Engineer: The site on the copper chaperone PCu(A)C from Shimia is a stretch of strands and loops where small and hydrophobic residues lie beside acidic ones. How does a nanobody cover the greasy parts while satisfying the charges and backbone groups?

The target sequence is MITRRAFILAGLATPLAAAAHDGHSHLPVTVAAEGRIVRGGGVVVTLTTFNSTHAPVTLSGVAVQGAEVTAFAPVLVAPGSVNEAEIHLGFQGDVPKSFFITLDFGDQGNGPVAVVM

The starting nanobody is QVQLVESGGGLVQAGGSLRLSCAASERISSSYKMGWFRQAPGKEREFVAAIYATNGSTDYADSVKGRFTISRDNNKNTISLQMNSLKPEDTAVYYCAAANIFNGGFKPENIDHWGQGTQVTVSS

The predicted pose of the binder on its target:
Amino acid sequence: MITRRAFILAGLATPLAAAAHDGHSHLPVTVAAEGRIVRGGGVVVTLTTFNSTHAPVTLSGVAVQGAEVTAFAPVLVAPGSVNEAEIHLGFQGDVPKSFFITLDFGDQGNGPVAVVM
Amino acid sequence: QVQLVESGGGLVQAGGSLRLSCAASERISSSYKMGWFRQAPGKEREFVAAIYATNGSTDYADSVKGRFTISRDNNKNTISLQMNSLKPEDTAVYYCAAANIFNGGFKPENIDHWGQGTQVTVSS
């Protein structure tokens, strides 16, 4: 199955790769990601995060297949808070109709999120 | 293929300092993180510190926070680990590591490239 977020990498609120013992990565926060094409052909992804836990988490890294991350600052998401952050991408080819952004919260989790264009 | 080469290990008294370095044989892409793991005899290899290629953000194991500082040079081919206030418990082989963010968390099973390791020994 291509999984619910149905794709090859493992993120299952945002689904991904197939191997069961590899598991699917779990993100420490609830995330929605929306992208738009901007002047000059770049893409801006807006992440909305909700941290329903009792501990702060930090988004430390991001990566996108086929794109370079051209602007990104680490984001601290306090317990119980909602945050918005913008990530700037430059695709090496055409901008895909759909893609995933991999979010890295360090030791608190790592996984892909689908970007709605 | 990327090769990682560590240097700077040695013997030091408790309370002392050492600086480890790791040079990559070629430029590491922005989708990577680099860092350090360590392994004491009879223990599993454990995370020490990481630095992200994109923005230089850092992450540390709780046991080393405030004592160790990871950094990277301007050309991004070399990382360093400044280790201060060393304790006998820090005695281990220290390994440089690099992994693509796509592989998942910074854990031994997700590492793309390992260095050969450098011994750090902290005497009482």

Analyst: Every structure and outcome here is a model prediction, so experiments could disagree. Numbering runs sequentially along each chain, with no antibody scheme. Initially, the binder's K33 in CDR1 forms a salt bridge with target D104, and Y52 in CDR2 hydrogen-bonds to the same residue. From CDR3, I101 and F102 cover the patch around target A63.

Engineer: What does T54S do in CDR2?

Analyst: The modelled interaction is essentially unchanged. Binder T54 rests against target V69, while serine, a methyl group smaller, makes no lasting contact. That touch appears to contribute little. The starting design remains the incumbent, the best so far.

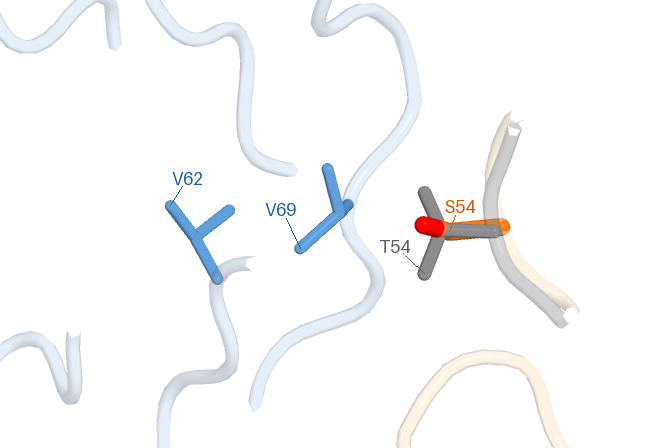
T54S near target V62 and V69, with the old side chain gray, the new one orange and target residues blue. In every panel, a dashed line is a polar contact in that particular model; the text counts only contacts that most of the models share.

Engineer: And N55D, next door?

Analyst: It scores far below the incumbent. Binder N55 hydrogen-bonds to the backbone of target S60 and lies against F72 and P74, but the variant has no reliable pose. Aspartate keeps the shape, adds a charge and cannot donate a hydrogen bond, so the amide may be what matters.

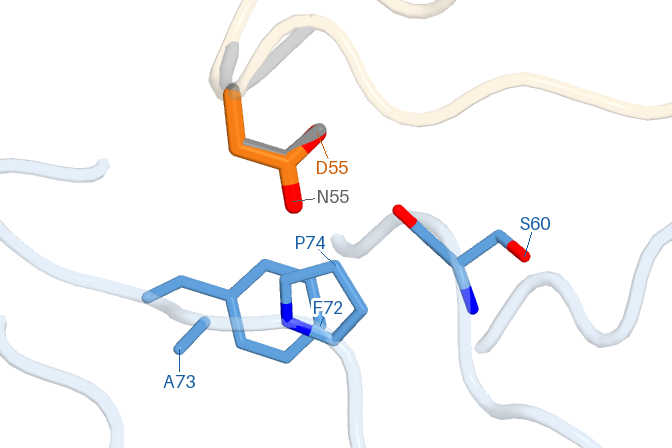
N55D overlaid on the incumbent's pose, with target S60, F72, A73 and P74.

Engineer: How does G104N in CDR3 fare?

Analyst: It is expected to reduce affinity. Binder G104 only grazes target N110, and with asparagine the placement becomes uncertain. So faint a contact does not explain the loss. Perhaps the loop needs glycine's flexibility or lack of bulk.

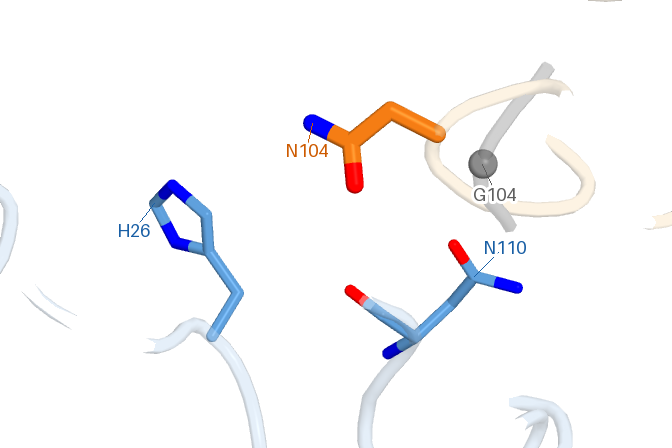
G104N with target H26 and N110.

Engineer: What about N55R/S57T/G105E?

Analyst: The calculation strongly disfavors it and finds no dependable pose. In the incumbent, N55 and S57 both meet target S60, while binder G105 brushes target N110. Arginine may be too long for the asparagine's place, and glutamate brings negative charge toward an acidic site, but the effects cannot be separated.

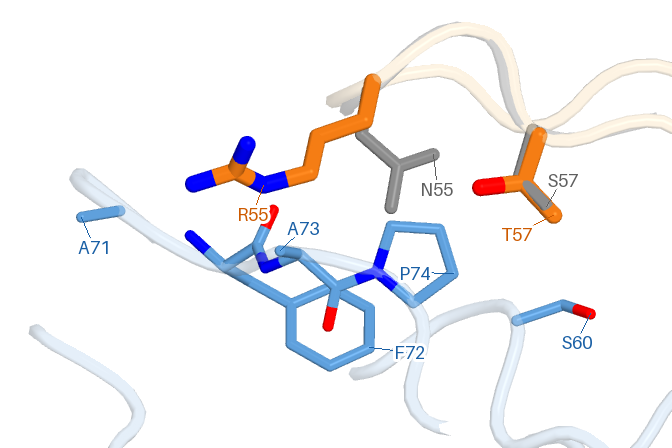
N55R and S57T overlaid on the incumbent's pose, with target S60, F72 and P74.

Engineer: Suppose the substitution is G104A.

Analyst: The modelled interaction gets much weaker, with no settled pose. Alanine adds only a methyl group to a residue that hardly reaches target N110. That suggests very little room, or a backbone conformation that only glycine adopts easily.

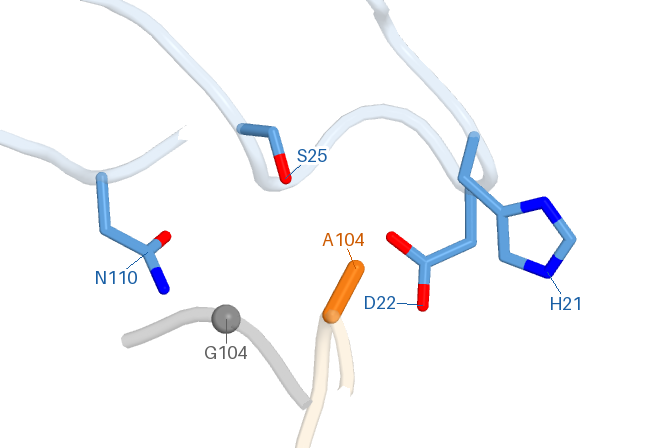
G104A with target H21, D22, S25 and N110.

Engineer: What happens with S30D/S57Q/F102L?

Analyst: This variant scores above the starting design and becomes the incumbent. In CDR1, S30 skims target E68, whereas D30 has no stable contact. Q57 lies against target S60 as serine did. L102 keeps phenylalanine's contacts with target A63, V64 and Q65 but gives up T102. Binder D59 also gains a hydrogen bond to the backbone of target D107. The nanobody may seat better overall, though no single substitution can take the credit.

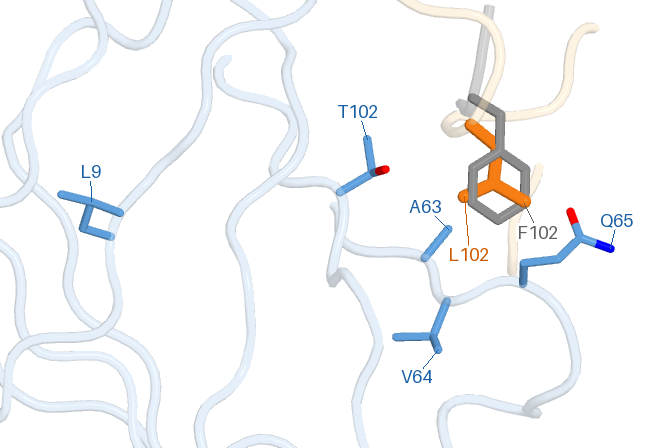
F102L with target A63, V64, Q65 and T102.

Engineer: From there, how does K33D/I101P/L102Y do?

Analyst: A large drop in affinity is predicted, and the pose is unresolved. K33D replaces the salt bridge partner of target D104 with a like charge. I101 covers target G61, A63 and D104 and makes a backbone hydrogen bond to N110, which proline, lacking an amide hydrogen, could upset. Tyrosine enlarges the side chain facing target A63 to Q65. Any of these could be responsible.

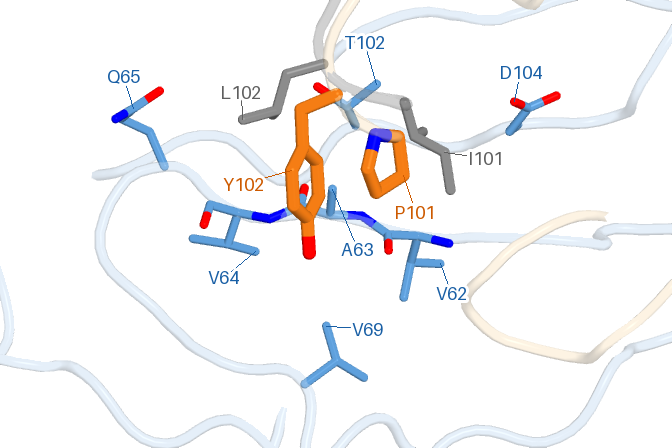
L102Y and I101P overlaid on the incumbent's pose, with target A63, V64, Q65 and D104.

Engineer: And L102F alone, restoring the original residue?

Analyst: It falls far below the incumbent. Leucine sits against target A63, V64 and Q65, while phenylalanine now yields no trustworthy pose. The ring fits that patch in the starting design, so the contacts do not explain this. Leucine's advantage may depend on having D30 or Q57 alongside it.

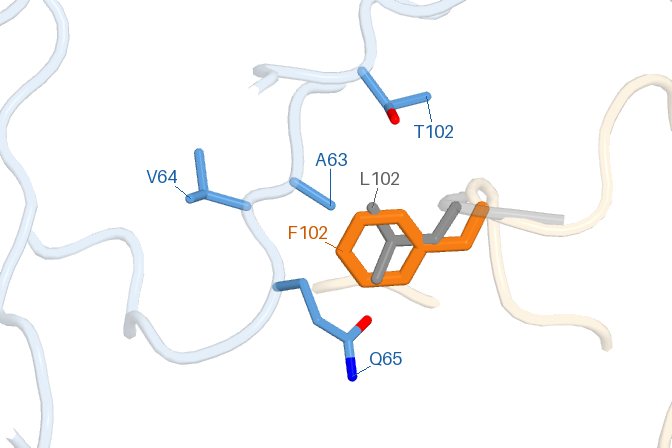
L102F with target A63, V64, Q65 and T102.

Engineer: What comes of Y52N/N55D/G104Y?

Analyst: It is heavily disfavored by the calculation, and no clear pose emerges. Binder Y52 spans target S60, G61 and D104, a reach asparagine probably lacks. Binder G104 now makes a backbone hydrogen bond to target N110, which tyrosine might disturb. N55D already carries a large penalty alone, so this says little about the other substitutions.

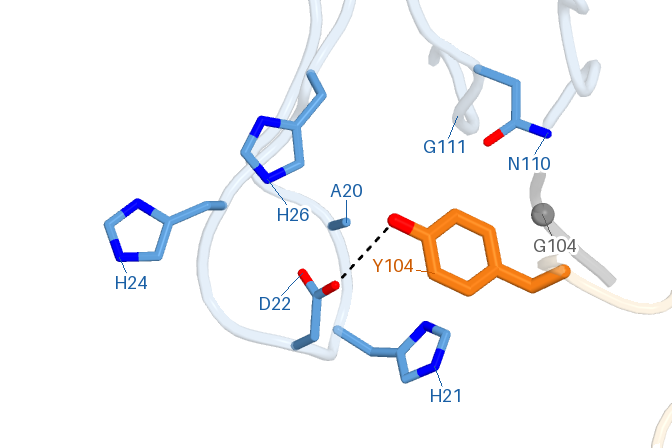
G104Y with target H21, H24, H26 and N110.

Engineer: What does D59W do in CDR2?

Analyst: The modelled interaction gets stronger, making this the new incumbent. Binder D59 hydrogen-bonds to the backbone of target D107, but also holds a negative charge near that aspartate. W59 instead lies against target G106 and D107, and binder K33 now packs against target D104 as well as pairing with its charge. Relieving repulsion and laying a flat ring over an exposed glycine plausibly outweigh the lost hydrogen bond.

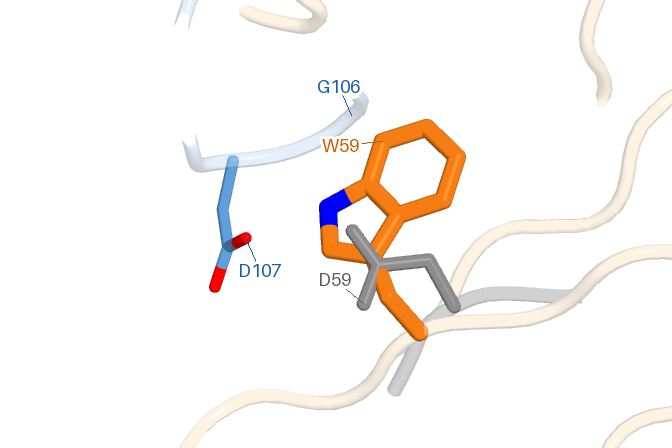
D59W with target G106 and D107.

Engineer: How about N55L on that background?

Analyst: It is expected to reduce affinity sharply. Leucine keeps the contact with target P74 and adds A73, but loses the hydrogen bond to the S60 backbone. Binder G104 also loses its bond to target N110. Since aspartate fares badly too, the position seems to need a neutral hydrogen-bonding group, and similar size is not enough.

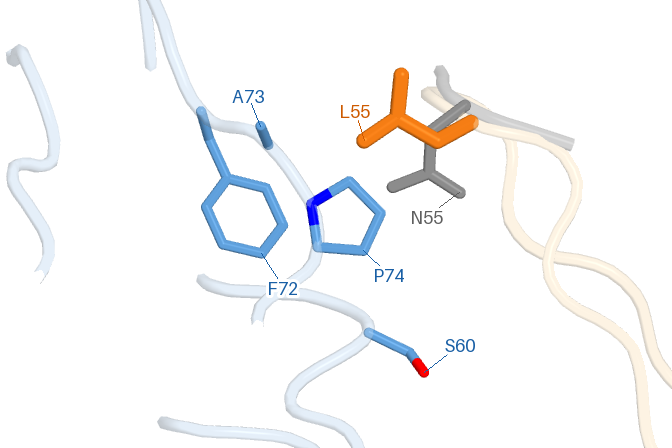
N55L with target S60, F72, A73 and P74.

Engineer: And N55L/I101Y/L102I together?

Analyst: That also scores far lower, with no credible pose. I101 fits against target G61, V62, A63 and D104, where tyrosine may be too large. Isoleucine moves L102's branch closer to the backbone, which could alter its fit against target A63 to Q65. N55L might account for the loss by itself, however.

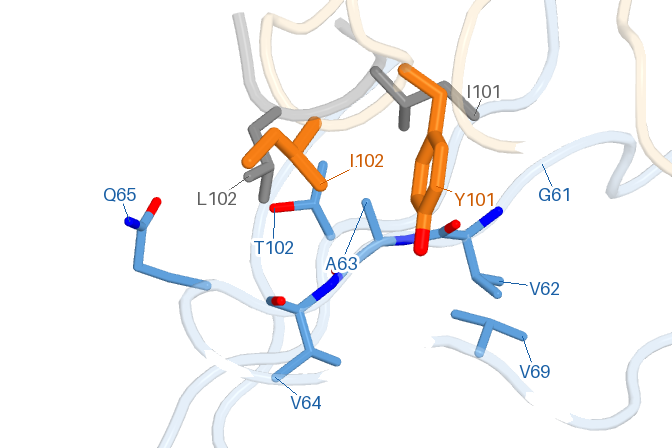
I101Y and L102I overlaid on the incumbent's pose, with target G61, V62, A63, V64 and Q65.

Engineer: What is the result of G104Q?

Analyst: The calculation disfavors it by a wide margin. Glycine's backbone bonds to target N110, whereas the glutamine variant cannot be placed with confidence. Alanine, asparagine and glutamine differ in size and polarity, yet all score lower, which points to a need for glycine itself.

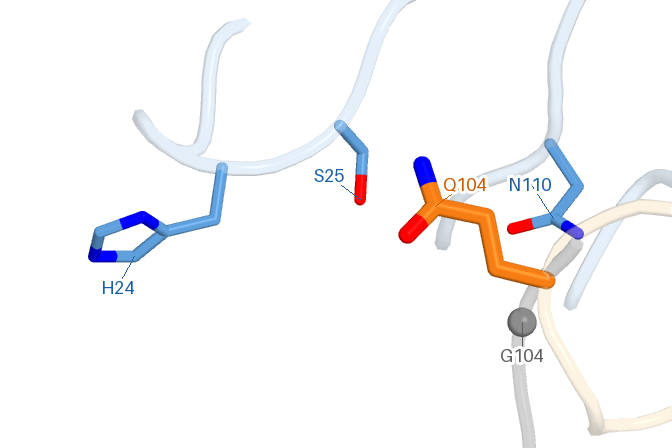
G104Q with target H24, S25 and N110.

Engineer: How does K33F/Y52L/L102Y compare?

Analyst: The modelled interaction becomes far weaker, and the pose is uncertain. Phenylalanine cannot supply K33's salt bridge to target D104. Leucine lacks the hydroxyl of Y52, which by now hydrogen-bonds to both D104 and the backbone of target G106. Leaving that carboxylate without partners is a likely cost, though L102Y could also contribute.

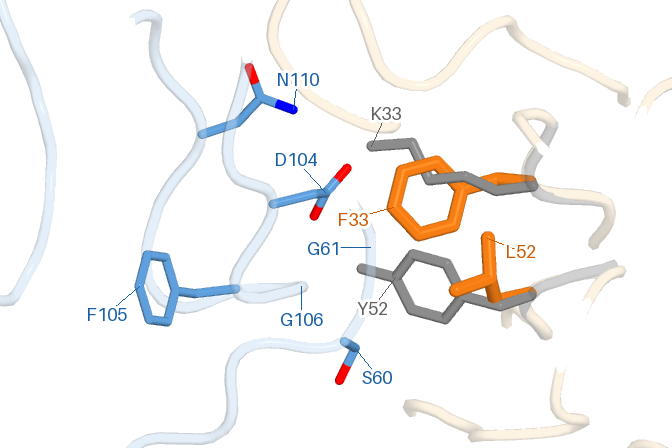
Y52L and K33F overlaid on the incumbent's pose, with target S60, G61, D104 and G106.

Engineer: And Y52S/I101F/L102V?

Analyst: Predicted affinity falls steeply, again without a firm pose. Serine keeps a hydroxyl but is probably too short to reach Y52's partners, target D104 and G106. Phenylalanine adds bulk over target G61 to A63, and valine shortens the reach toward Q65. Their individual effects remain unknown.

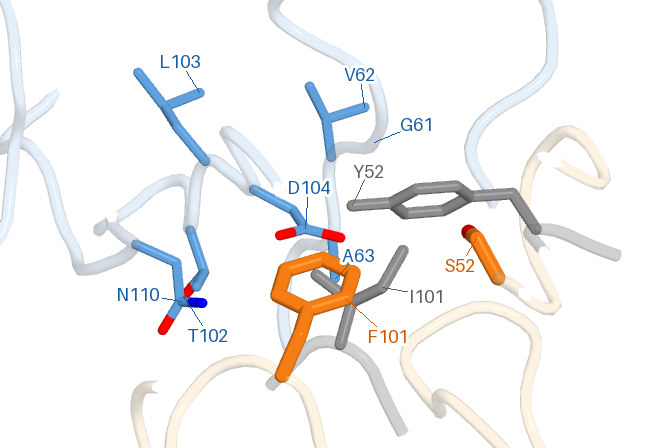
I101F and Y52S with target G61, V62, A63, D104 and N110.

Engineer: Which design comes out best overall?

Analyst: The one carrying S30D/S57Q/D59W/F102L. It scores far above the start, and its interface is predicted with confidence.

Its sequence is QVQLVESGGGLVQAGGSLRLSCAASERISDSYKMGWFRQAPGKEREFVAAIYATNGQTWYADSVKGRFTISRDNNKNTISLQMNSLKPEDTAVYYCAAANILNGGFKPENIDHWGQGTQVTVSS

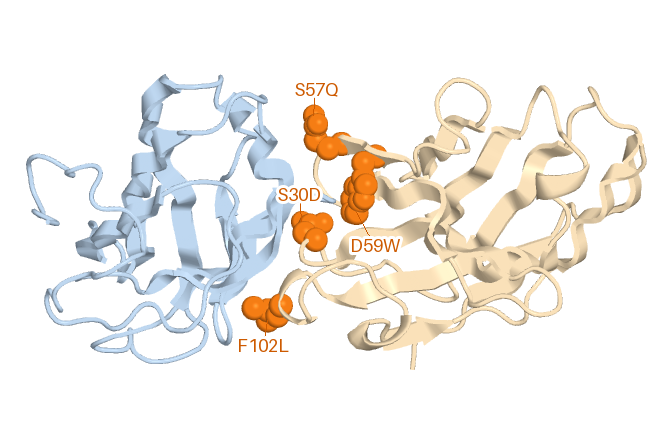
The final complex, with the target pale blue, the binder pale orange and side chains that differ from the start as orange spheres.

Engineer: So what does this target want from a binder?

Analyst: The predictions favor a positive charge at binder position 33 and a long hydrogen-bonding aromatic at 52, both serving target D104. They favor aliphatic side chains at 101 and 102 over target G61 to Q65. The evidence for K33, Y52 and I101 comes only from contacts and combined substitutions, as does that for Q57 against target S60 and P74.

Single substitutions support asparagine at 55 for the target's S60 backbone, tryptophan at 59 over target G106 and D107, leucine at 102 in this background, and glycine at 104 beside target N110. The calculations argue against placing acid near the target's aspartates, trading the amide at 55 for a carboxylate or a hydrocarbon, and adding a side chain at binder position 104.